# A nanobody against a DUF721 domain-containing protein

A proline, in a short loop between helices, marked the binding site on this DUF721 domain-containing protein from Candidatus Amoebophilus. Around it lay methionines, leucines and isoleucines, along with a glutamate and a few other polar residues. All structures and binding outcomes described here were computed, and none was measured.

Target sequence: MYHREPTAINQLVKKLIEQSPHRHKLEEASIIDAWYRIMPTIVKRRTEQIYVRQNKVFVKLNSAPLRQELQNTKHQILKMLQPYVIDYTIVDILFTV

Starting nanobody: QVQLQESGGGLVQAGGSLRVSCAASGRIASRYTVAWFRQAPGKEREFLAAMTSSGSTKYGDSVRGRFTISRDYAKNSVDLQLDGLRPEDTAVYYCAAVNFGLAPRYRYLYEYWGQGTQVTVSS

Predicted structure:
Amino acid sequence: MYHREPTAINQLVKKLIEQSPHRHKLEEASIIDAWYRIMPTIVKRRTEQIYVRQNKVFVKLNSAPLRQELQNTKHQILKMLQPYVIDYTIVDILFTV
Amino acid sequence: QVQLQESGGGLVQAGGSLRVSCAASGRIASRYTVAWFRQAPGKEREFLAAMTSSGSTKYGDSVRGRFTISRDYAKNSVDLQLDGLRPEDTAVYYCAAVNFGLAPRYRYLYEYWGQGTQVTVSS
């Protein structure tokens, strides 16, 4: 009655694209670029380290009051970062010491 | 590179109203947030209100319901309406700005500051 397309090949190609380390690295680099593009100068100067791992952004700040302010607004910051990625969901941002 | 000038301060009796204005000049980025702070003698500089370039507003806890931030397009300024003034509102009122899309409360995030305008509320 019905004839299915050869979906195994299409699924394999999609799986290979989803697992590409270049796609993840490009999206991660875009998030880091967005951080430096959208943050105030004082935040950028106080950012000691920023990296992305498992869809989370980790930011080490060398100012406790600044860390507290950004923590209180982290969901708004996540919304500001999301447009800088295409096929990638940022699930959290964590501010560390 | 951004210059801020406050105006509209003065002497007013308790229960009165006053409007302070913040004019900005120089290289103004499209994402500048403008905030008002105040500082009474011997106290820390206190956040009052902020407005983002998109029109979002945020208010400090101590001024809820009495102060209103707005943009005056005719004057090209960000204004703070001070209503129900009390002697404890006596302070220097400062305008501040930051190139940021959010309205932070922490004064050290603000990069540019005006020289302040004195508001004095008599009993």
């Amino acid at each position: 009655m019905y004839h299915r397309e050869p979906t195994a090949i299409n699924q394999l190609v999609k799986k290979l694209i989803e697992q590409s380390p270049h796609r993840h690295k490009l999206e991660e680099a875009s998030i880091i670029d967005a951080w430096y593009r959208i943050m105030p100068t004082i935040v950028k100067r106080r950012t000691e380290q920023i990296y992305v791992r498992q869809n989370k952004v980790f930011v080490k700040l060398n100012s406790a009051p600044l860390r507290q302010e950004l923590q209180n607004t982290k969901h708004q910051i996540l919304k500001m970062l999301q447009p800088y990625v295409i096929d990638y969901t940022i699930v959290d941002i964590l501010f560390t010491v | 590179q951004v210059q801020l000038q406050e105006s509209g301060g003065g002497l007013v009796q308790a229960g009165g109203s006053l409007r302070v204005s913040c004019a900005a000049s120089g290289r103004i980025a499209s994402r500048y947030t403008v905030a008002w702070f105040r500082q009474a003698p011997g106290k820390e500089r206190e956040f009052l209100a902020a407005m983002t370039s998109s029109g979002s507003t945020k208010y400090g806890d101590s001024v809820r319901g009495r102060f209103t931030i707005s943009r005056d397009y005719a004057k090209n300024s960000v204004d703070l309406q001070l209503d129900g003034l009390r002697p404890e509102d006596t302070a220097v009122y400062y305008c501040a700005a930051v190139n940021f899309g959010l309205a932070p409360r922490y004064r050290y995030l603000y990069e540019y500051w005006g020289q302040g305008t004195q508001v004095t509320v008599s009993s």

Residues are numbered sequentially along each chain, without an antibody numbering scheme. The nanobody engaged the site mainly through its third binding loop, CDR3, which held every substitution below unless noted. Each mutant was built from and compared with the template, the best design up to that point.

## Gly101Trp/Leu102Met/Leu109Tyr

Gly101 grazed the target's Met80, Leu102 lay against Gln76 and Met80, and Leu109 rested on Pro40, Ile42, Leu66 and Glu69. Predicted affinity after these substitutions stood far below the template's. No reliable pose emerged. Two new aromatic rings may have crowded the interface, although no single substitution could be blamed.

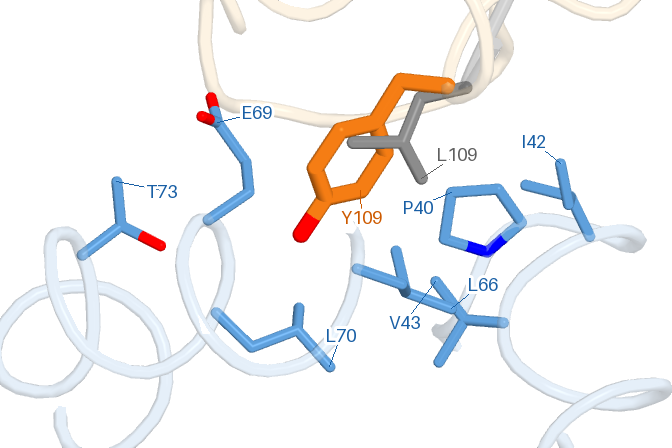
Leu109Tyr near the target's Pro40, Ile42, Leu66 and Glu69, with the old side chain gray, the new one orange and target residues blue. Here and below, any dashes link polar atoms that lie close in one sampled model; the description keeps to bonds found in a majority of the models.

## Gly101Arg/Leu102Glu/Tyr106Glu

Gly101 and Leu102 sat by the target's Met80, while Tyr106 covered Pro65, Leu66 and Glu69. The model indicated severely impaired binding and gave no trustworthy pose. Charged groups are costly to bury against nonpolar surfaces, and a glutamate at 106 might also have repelled the target's Glu69.

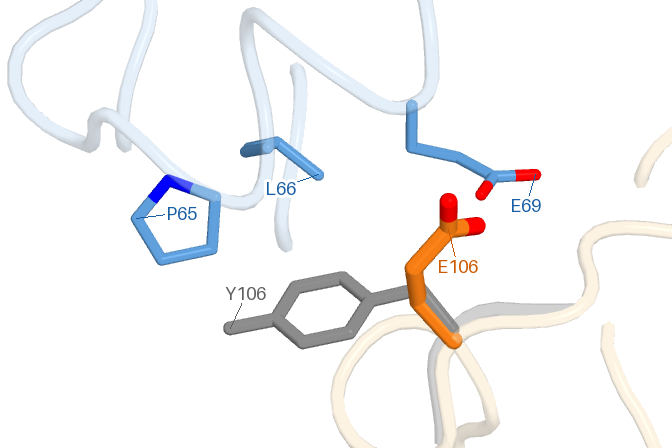
Tyr106Glu, laid onto the template's pose, beside the target's Pro65, Leu66 and Glu69.

## Val34Met/Thr52Ser/Phe100Tyr

Val34 in CDR1 and Thr52 in CDR2 made no lasting contact, whereas Phe100 pressed on the target's Met39, Pro40 and Met80. Here the substitutions raised predicted binding greatly, and the mutant became the template.

Tyr100 kept the same partners, Met34 and Ser52 stayed off the target, and the nanobody's Arg105 lost a backbone hydrogen bond to Glu69. These contacts did not account for the gain, which could not be assigned from this mutant alone.

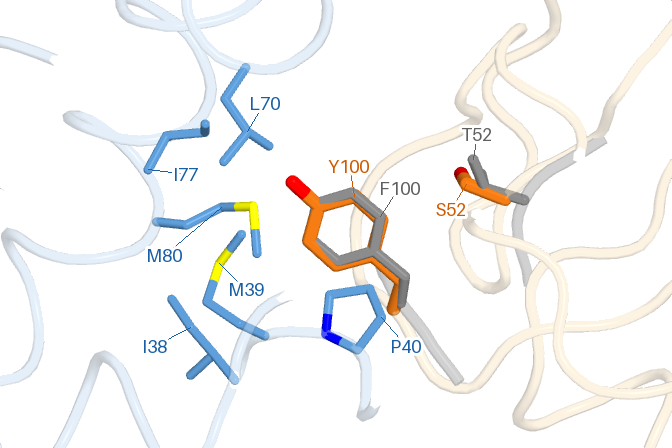
Phe100Tyr and Thr52Ser, shown with the target's Met39, Pro40 and Met80.

## Tyr106Leu/Glu111Ser

Tyr106 lay over the target's Pro65, Leu66 and Glu69, and Glu111 hydrogen-bonded to Thr41, including its backbone. The computed verdict was a heavy loss, with no dependable pose. Leucine lacks tyrosine's broad face and serine lacks glutamate's reach, so either substitution could have loosened the loop's hold.

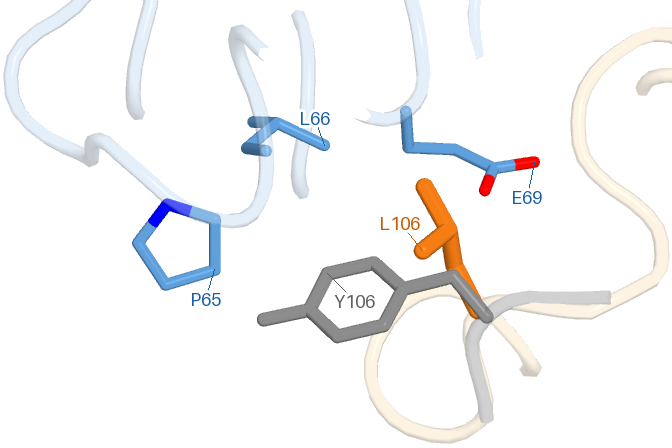
Tyr106Leu, placed on the template's pose, with the target's Pro65, Leu66 and Glu69.

## Val98Ile/Tyr100Arg/Tyr106Thr

Val98 touched the target's Pro40, Tyr100 met Met39, Pro40 and Met80, and Tyr106 covered the patch around Leu66. In the model, this mutant seemed to bind far less strongly than the template. Its placement was uncertain. Removing both rings, and putting a charge beside the methionines, plausibly cost too much nonpolar packing.

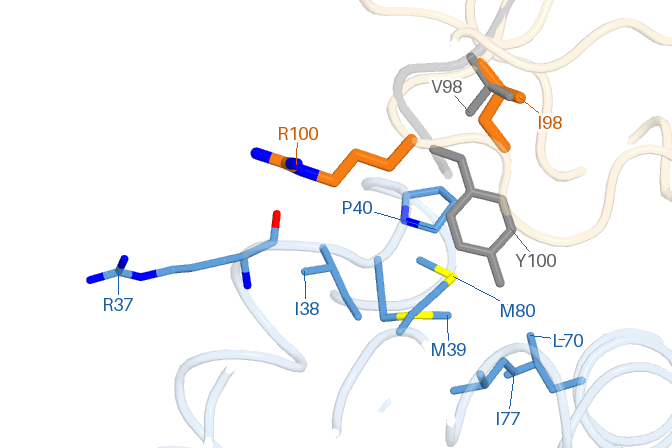
Tyr100Arg and Val98Ile, overlaid on the template's pose, near the target's Ile38, Met39, Pro40 and Met80.

## Lys58Asp/Tyr100Trp

Lys58 in CDR2 brushed the target's Thr73 and Gln76, and Tyr100 sat on Met39, Pro40 and Met80. The prediction marked this mutant as probably a worse binder. Asp58 made no stable contact. Trp100 hydrogen-bonded to the backbone of Ile38 and kept Met39 and Pro40, but left Met80. The larger ring may have fitted less well, though the charge reversal at 58 could also have contributed.

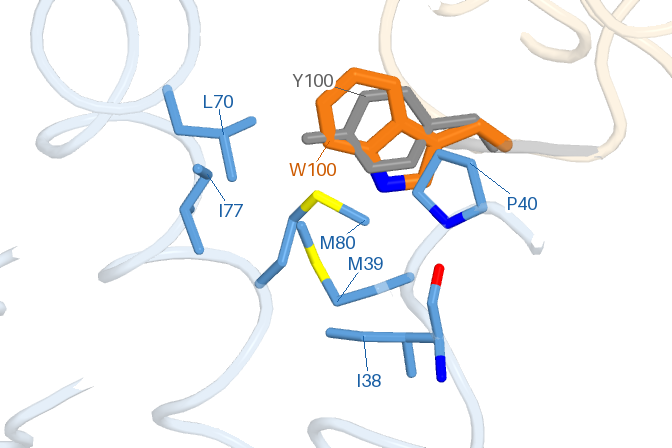
Tyr100Trp among the target's Ile38, Met39, Pro40 and Met80.

## Leu102Ile/Leu109Lys

Leu102 leaned on the target's Gln76 and Met80, and Leu109 on Pro40, Leu66 and Glu69. Expected affinity fell far below the template's, and no convincing pose was found. Lysine could in principle pair with Glu69, but its charge would have entered a mostly nonpolar patch. Isoleucine's different branching at 102 may also have mattered.

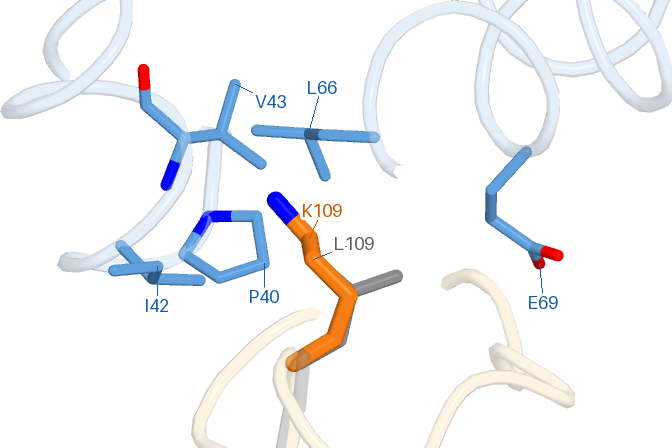
Leu109Lys, set on the template's pose, by the target's Pro40, Ile42, Leu66 and Glu69.

## Tyr100Phe

This reversion removed only the hydroxyl from a ring resting on the target's Met39, Pro40 and Met80. Modelled binding was badly impaired. Yet Phe100 kept those partners, the nanobody's Arg105 regained its backbone hydrogen bond to Glu69, and its Glu111 packed against Thr41.

The contacts did not explain why the hydroxyl mattered. The reversion did show that Met34 and Ser52 could not sustain the earlier predicted gain without Tyr100.

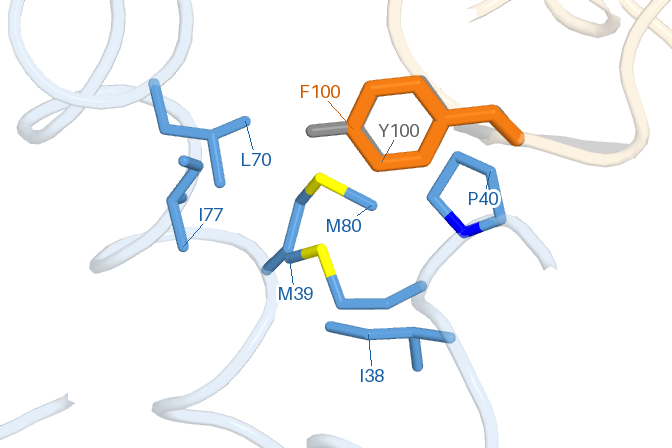
Tyr100Phe beside the target's Met39, Pro40 and Met80.

## Tyr100Phe/Tyr108Gly/Glu111Asp

Tyr100 contacted the target's Met39, Pro40 and Met80, Tyr108 skimmed Ile42, and Glu111 hydrogen-bonded to Thr41. Together the substitutions lowered predicted binding sharply, leaving no credible pose. Because Tyr100Phe alone had caused a large drop, this mutant revealed little about the other two.

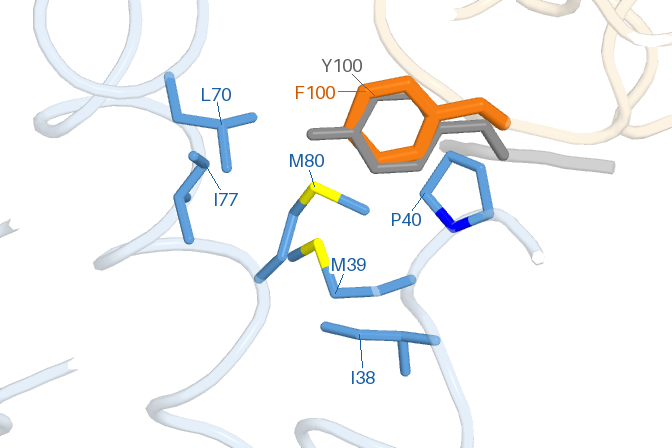
Tyr100Phe from the triple mutant, with the target's Ile38, Met39, Pro40 and Met80.

## Leu102Tyr

Leu102 bridged the target's Gln76 and Met80. On calculation, the verdict was a large loss. Tyr102 lay against Thr73 and Gln76 and no longer reached Met80. The rigid ring apparently could not sit where leucine had, and traded a nonpolar partner for a more polar one.

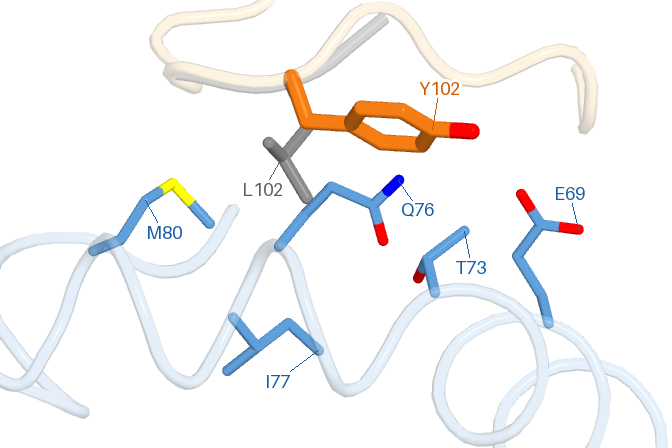
Leu102Tyr near the target's Thr73, Gln76 and Met80.

## Ile28Thr/Tyr108Gly

Ile28 in CDR1 had no persistent contact, and Tyr108 only glanced off the target's Ile42. The mutant appeared, by prediction, to bind more strongly, and it became the template.

Thr28 stayed clear of the target and Gly108 remained marginal. Elsewhere in the nanobody, Pro104 came against Glu69 while Tyr100 parted from Met80. Glycine's backbone freedom may have let CDR3 resettle, but its effect was not separated from that of Thr28.

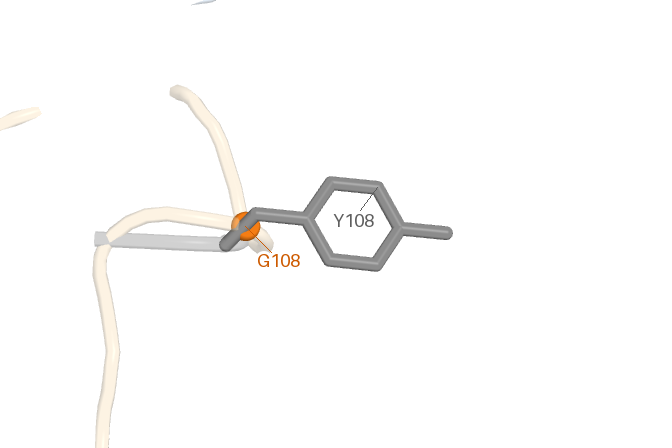
Tyr108Gly, with no target residue close enough to be drawn.

## Leu109Ile

Leu109 lay among the target's Pro40, Ile42, Leu66 and Glu69. The model rated this mutant as probably a better binder, and it was carried forward as the template.

Ile109 kept Pro40, Ile42 and Leu66, and exchanged Glu69 for Val43. Isoleucine matches leucine in size but branches nearer the backbone, which likely suited this hollow and gave it wholly nonpolar partners.

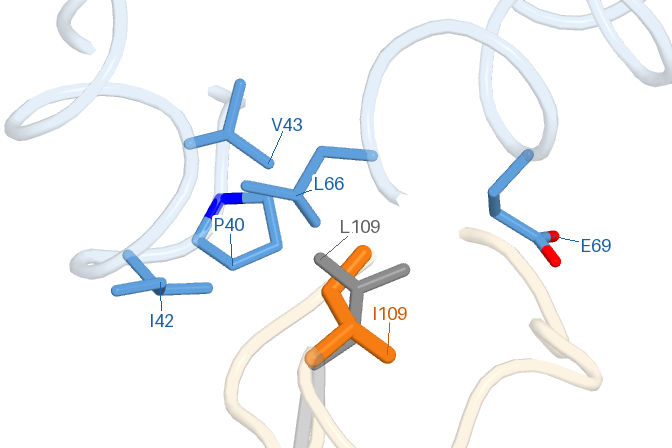
Leu109Ile among the target's Pro40, Ile42, Val43, Leu66 and Glu69.

## Leu102Gln/Tyr106Phe

Leu102 touched the target's Gln76 and Met80. Tyr106 covered Pro65, Leu66 and Glu69, with a backbone hydrogen bond to the last. Computed affinity stood far below the template's.

Both new side chains kept their packing partners and Tyr100 recovered Met80, but the hydrogen bond at 106 disappeared. That loss, or a polar amide against Met80, could have been responsible.

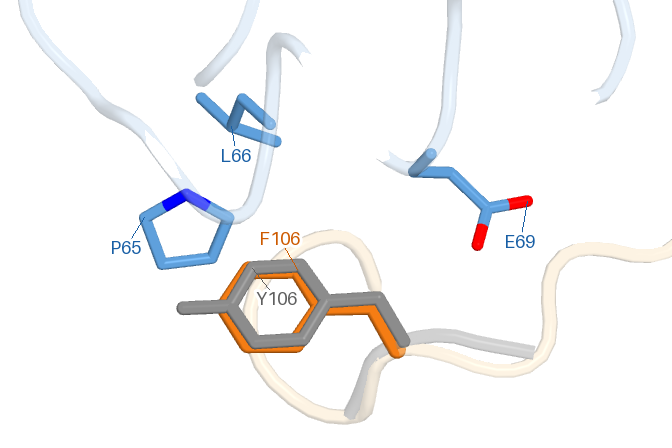
Tyr106Phe over the target's Pro65, Leu66 and Glu69.

## Tyr100Trp

In this template, Tyr100 rested on the target's Met39 and Pro40. The model reported greatly impaired binding. Trp100 kept both partners and again hydrogen-bonded to the backbone of Ile38, while the nanobody's Ile109 slipped from Val43 to Glu69. The bulkier ring may have disturbed packing along the loop, outweighing the added hydrogen bond.

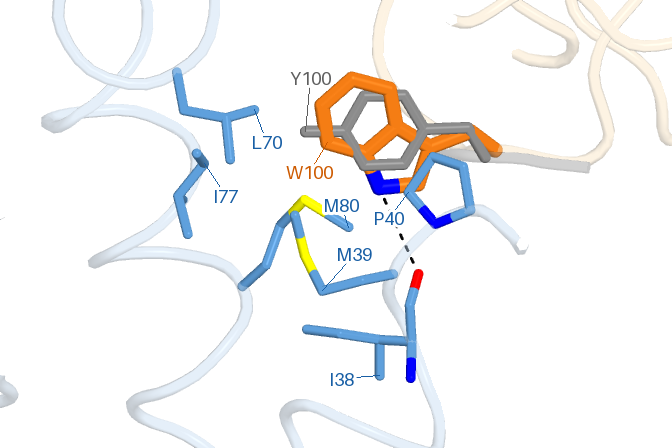
Tyr100Trp next to the target's Ile38, Met39 and Pro40.

## Tyr100Pro/Pro104Val

Tyr100 lay on the target's Met39 and Pro40, and Pro104 on Glu69. Here the substitutions lowered expected binding steeply.

Pro100 touched Ile38, Pro40 and Met80, while Val104 made no lasting contact. The nanobody's Glu111 gained a hydrogen bond to Thr41, but Leu102 lost Met80, Ile109 lost Leu66, and Tyr106 lost its backbone hydrogen bond to Glu69. Proline restricts the backbone, so adding one and removing another probably reshaped CDR3.

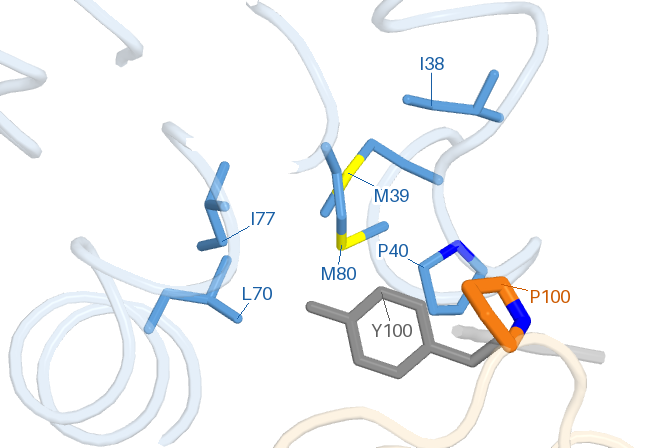
Tyr100Pro with the target's Ile38, Met39, Pro40 and Met80.

## Tyr100Gln/Leu102Val/Gly108Arg

Tyr100 met the target's Met39 and Pro40, Leu102 met Gln76 and Met80, and Gly108 only just reached Ile42. The predicted verdict was a large loss.

The pose shifted. Gln100 touched Pro40 and Met80, and Val102 settled among Met39, Pro40, Leu70, Ile77 and Met80, with a backbone hydrogen bond to Thr73. Arg108 lay on Ile42, close to the like charge of the target's Arg46. The nanobody's Glu111 hydrogen-bonded to Thr41 and its Ala103 reached Glu69, but Pro104, Arg105 and Tyr106 lost their packing or backbone hydrogen bonds there. The new contacts seemingly could not offset those losses, the missing ring and the repulsion.

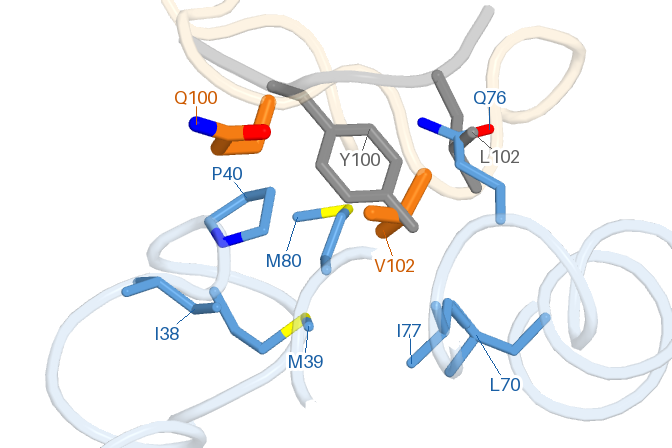
Leu102Val and Tyr100Gln, with the template laid onto the new pose, near the target's Met39, Pro40, Leu70, Ile77 and Met80.

## The final design

The best design overall was Ile28Thr/Val34Met/Thr52Ser/Phe100Tyr/Tyr108Gly/Leu109Ile. It was predicted to bind far better than the starting nanobody, with a confidently modelled interface.

Final nanobody: QVQLQESGGGLVQAGGSLRVSCAASGRTASRYTMAWFRQAPGKEREFLAAMSSSGSTKYGDSVRGRFTISRDYAKNSVDLQLDGLRPEDTAVYYCAAVNYGLAPRYRGIYEYWGQGTQVTVSS

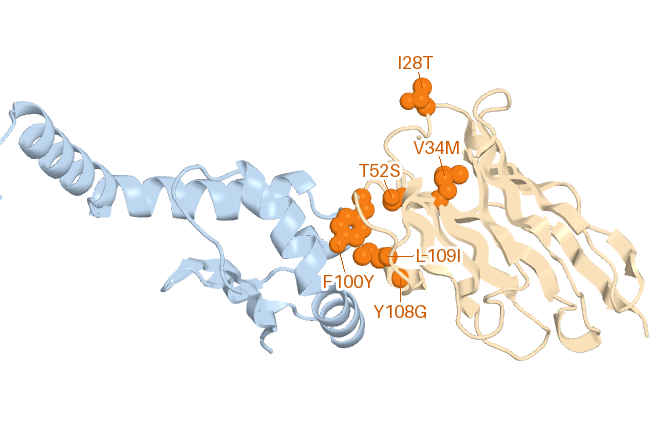
The final complex, with the target pale blue, the nanobody pale orange and the side chains that differ from the start as orange spheres.

## What the predictions favored

The predictions favored a CDR3 that gathered Val98, Tyr100 and Ile109 around the target's Pro40. Position 100 called for tyrosine, which also covered Met39 and outperformed both phenylalanine and tryptophan in single substitutions. Position 109 suited a branched aliphatic side chain, with isoleucine preferred for reaching the target's Ile42, Val43 and Leu66.

Leucine was best retained at 102, against the target's Gln76 and Met80. The nanobody's Pro104, Arg105 and Tyr106 held Glu69 through packing and backbone hydrogen bonds, with Tyr106 also covering Pro65 and Leu66. Every mutant that altered 104 or 106 fared much worse, though always with other substitutions present. Position 108 needed no side chain.

The predictions argued against charges on the nonpolar patches, extra bulk at 100 or 102, moving the loop's proline, and probably a positive charge near the target's Arg46. Well-fitted packing appeared to matter more than added hydrogen bonds.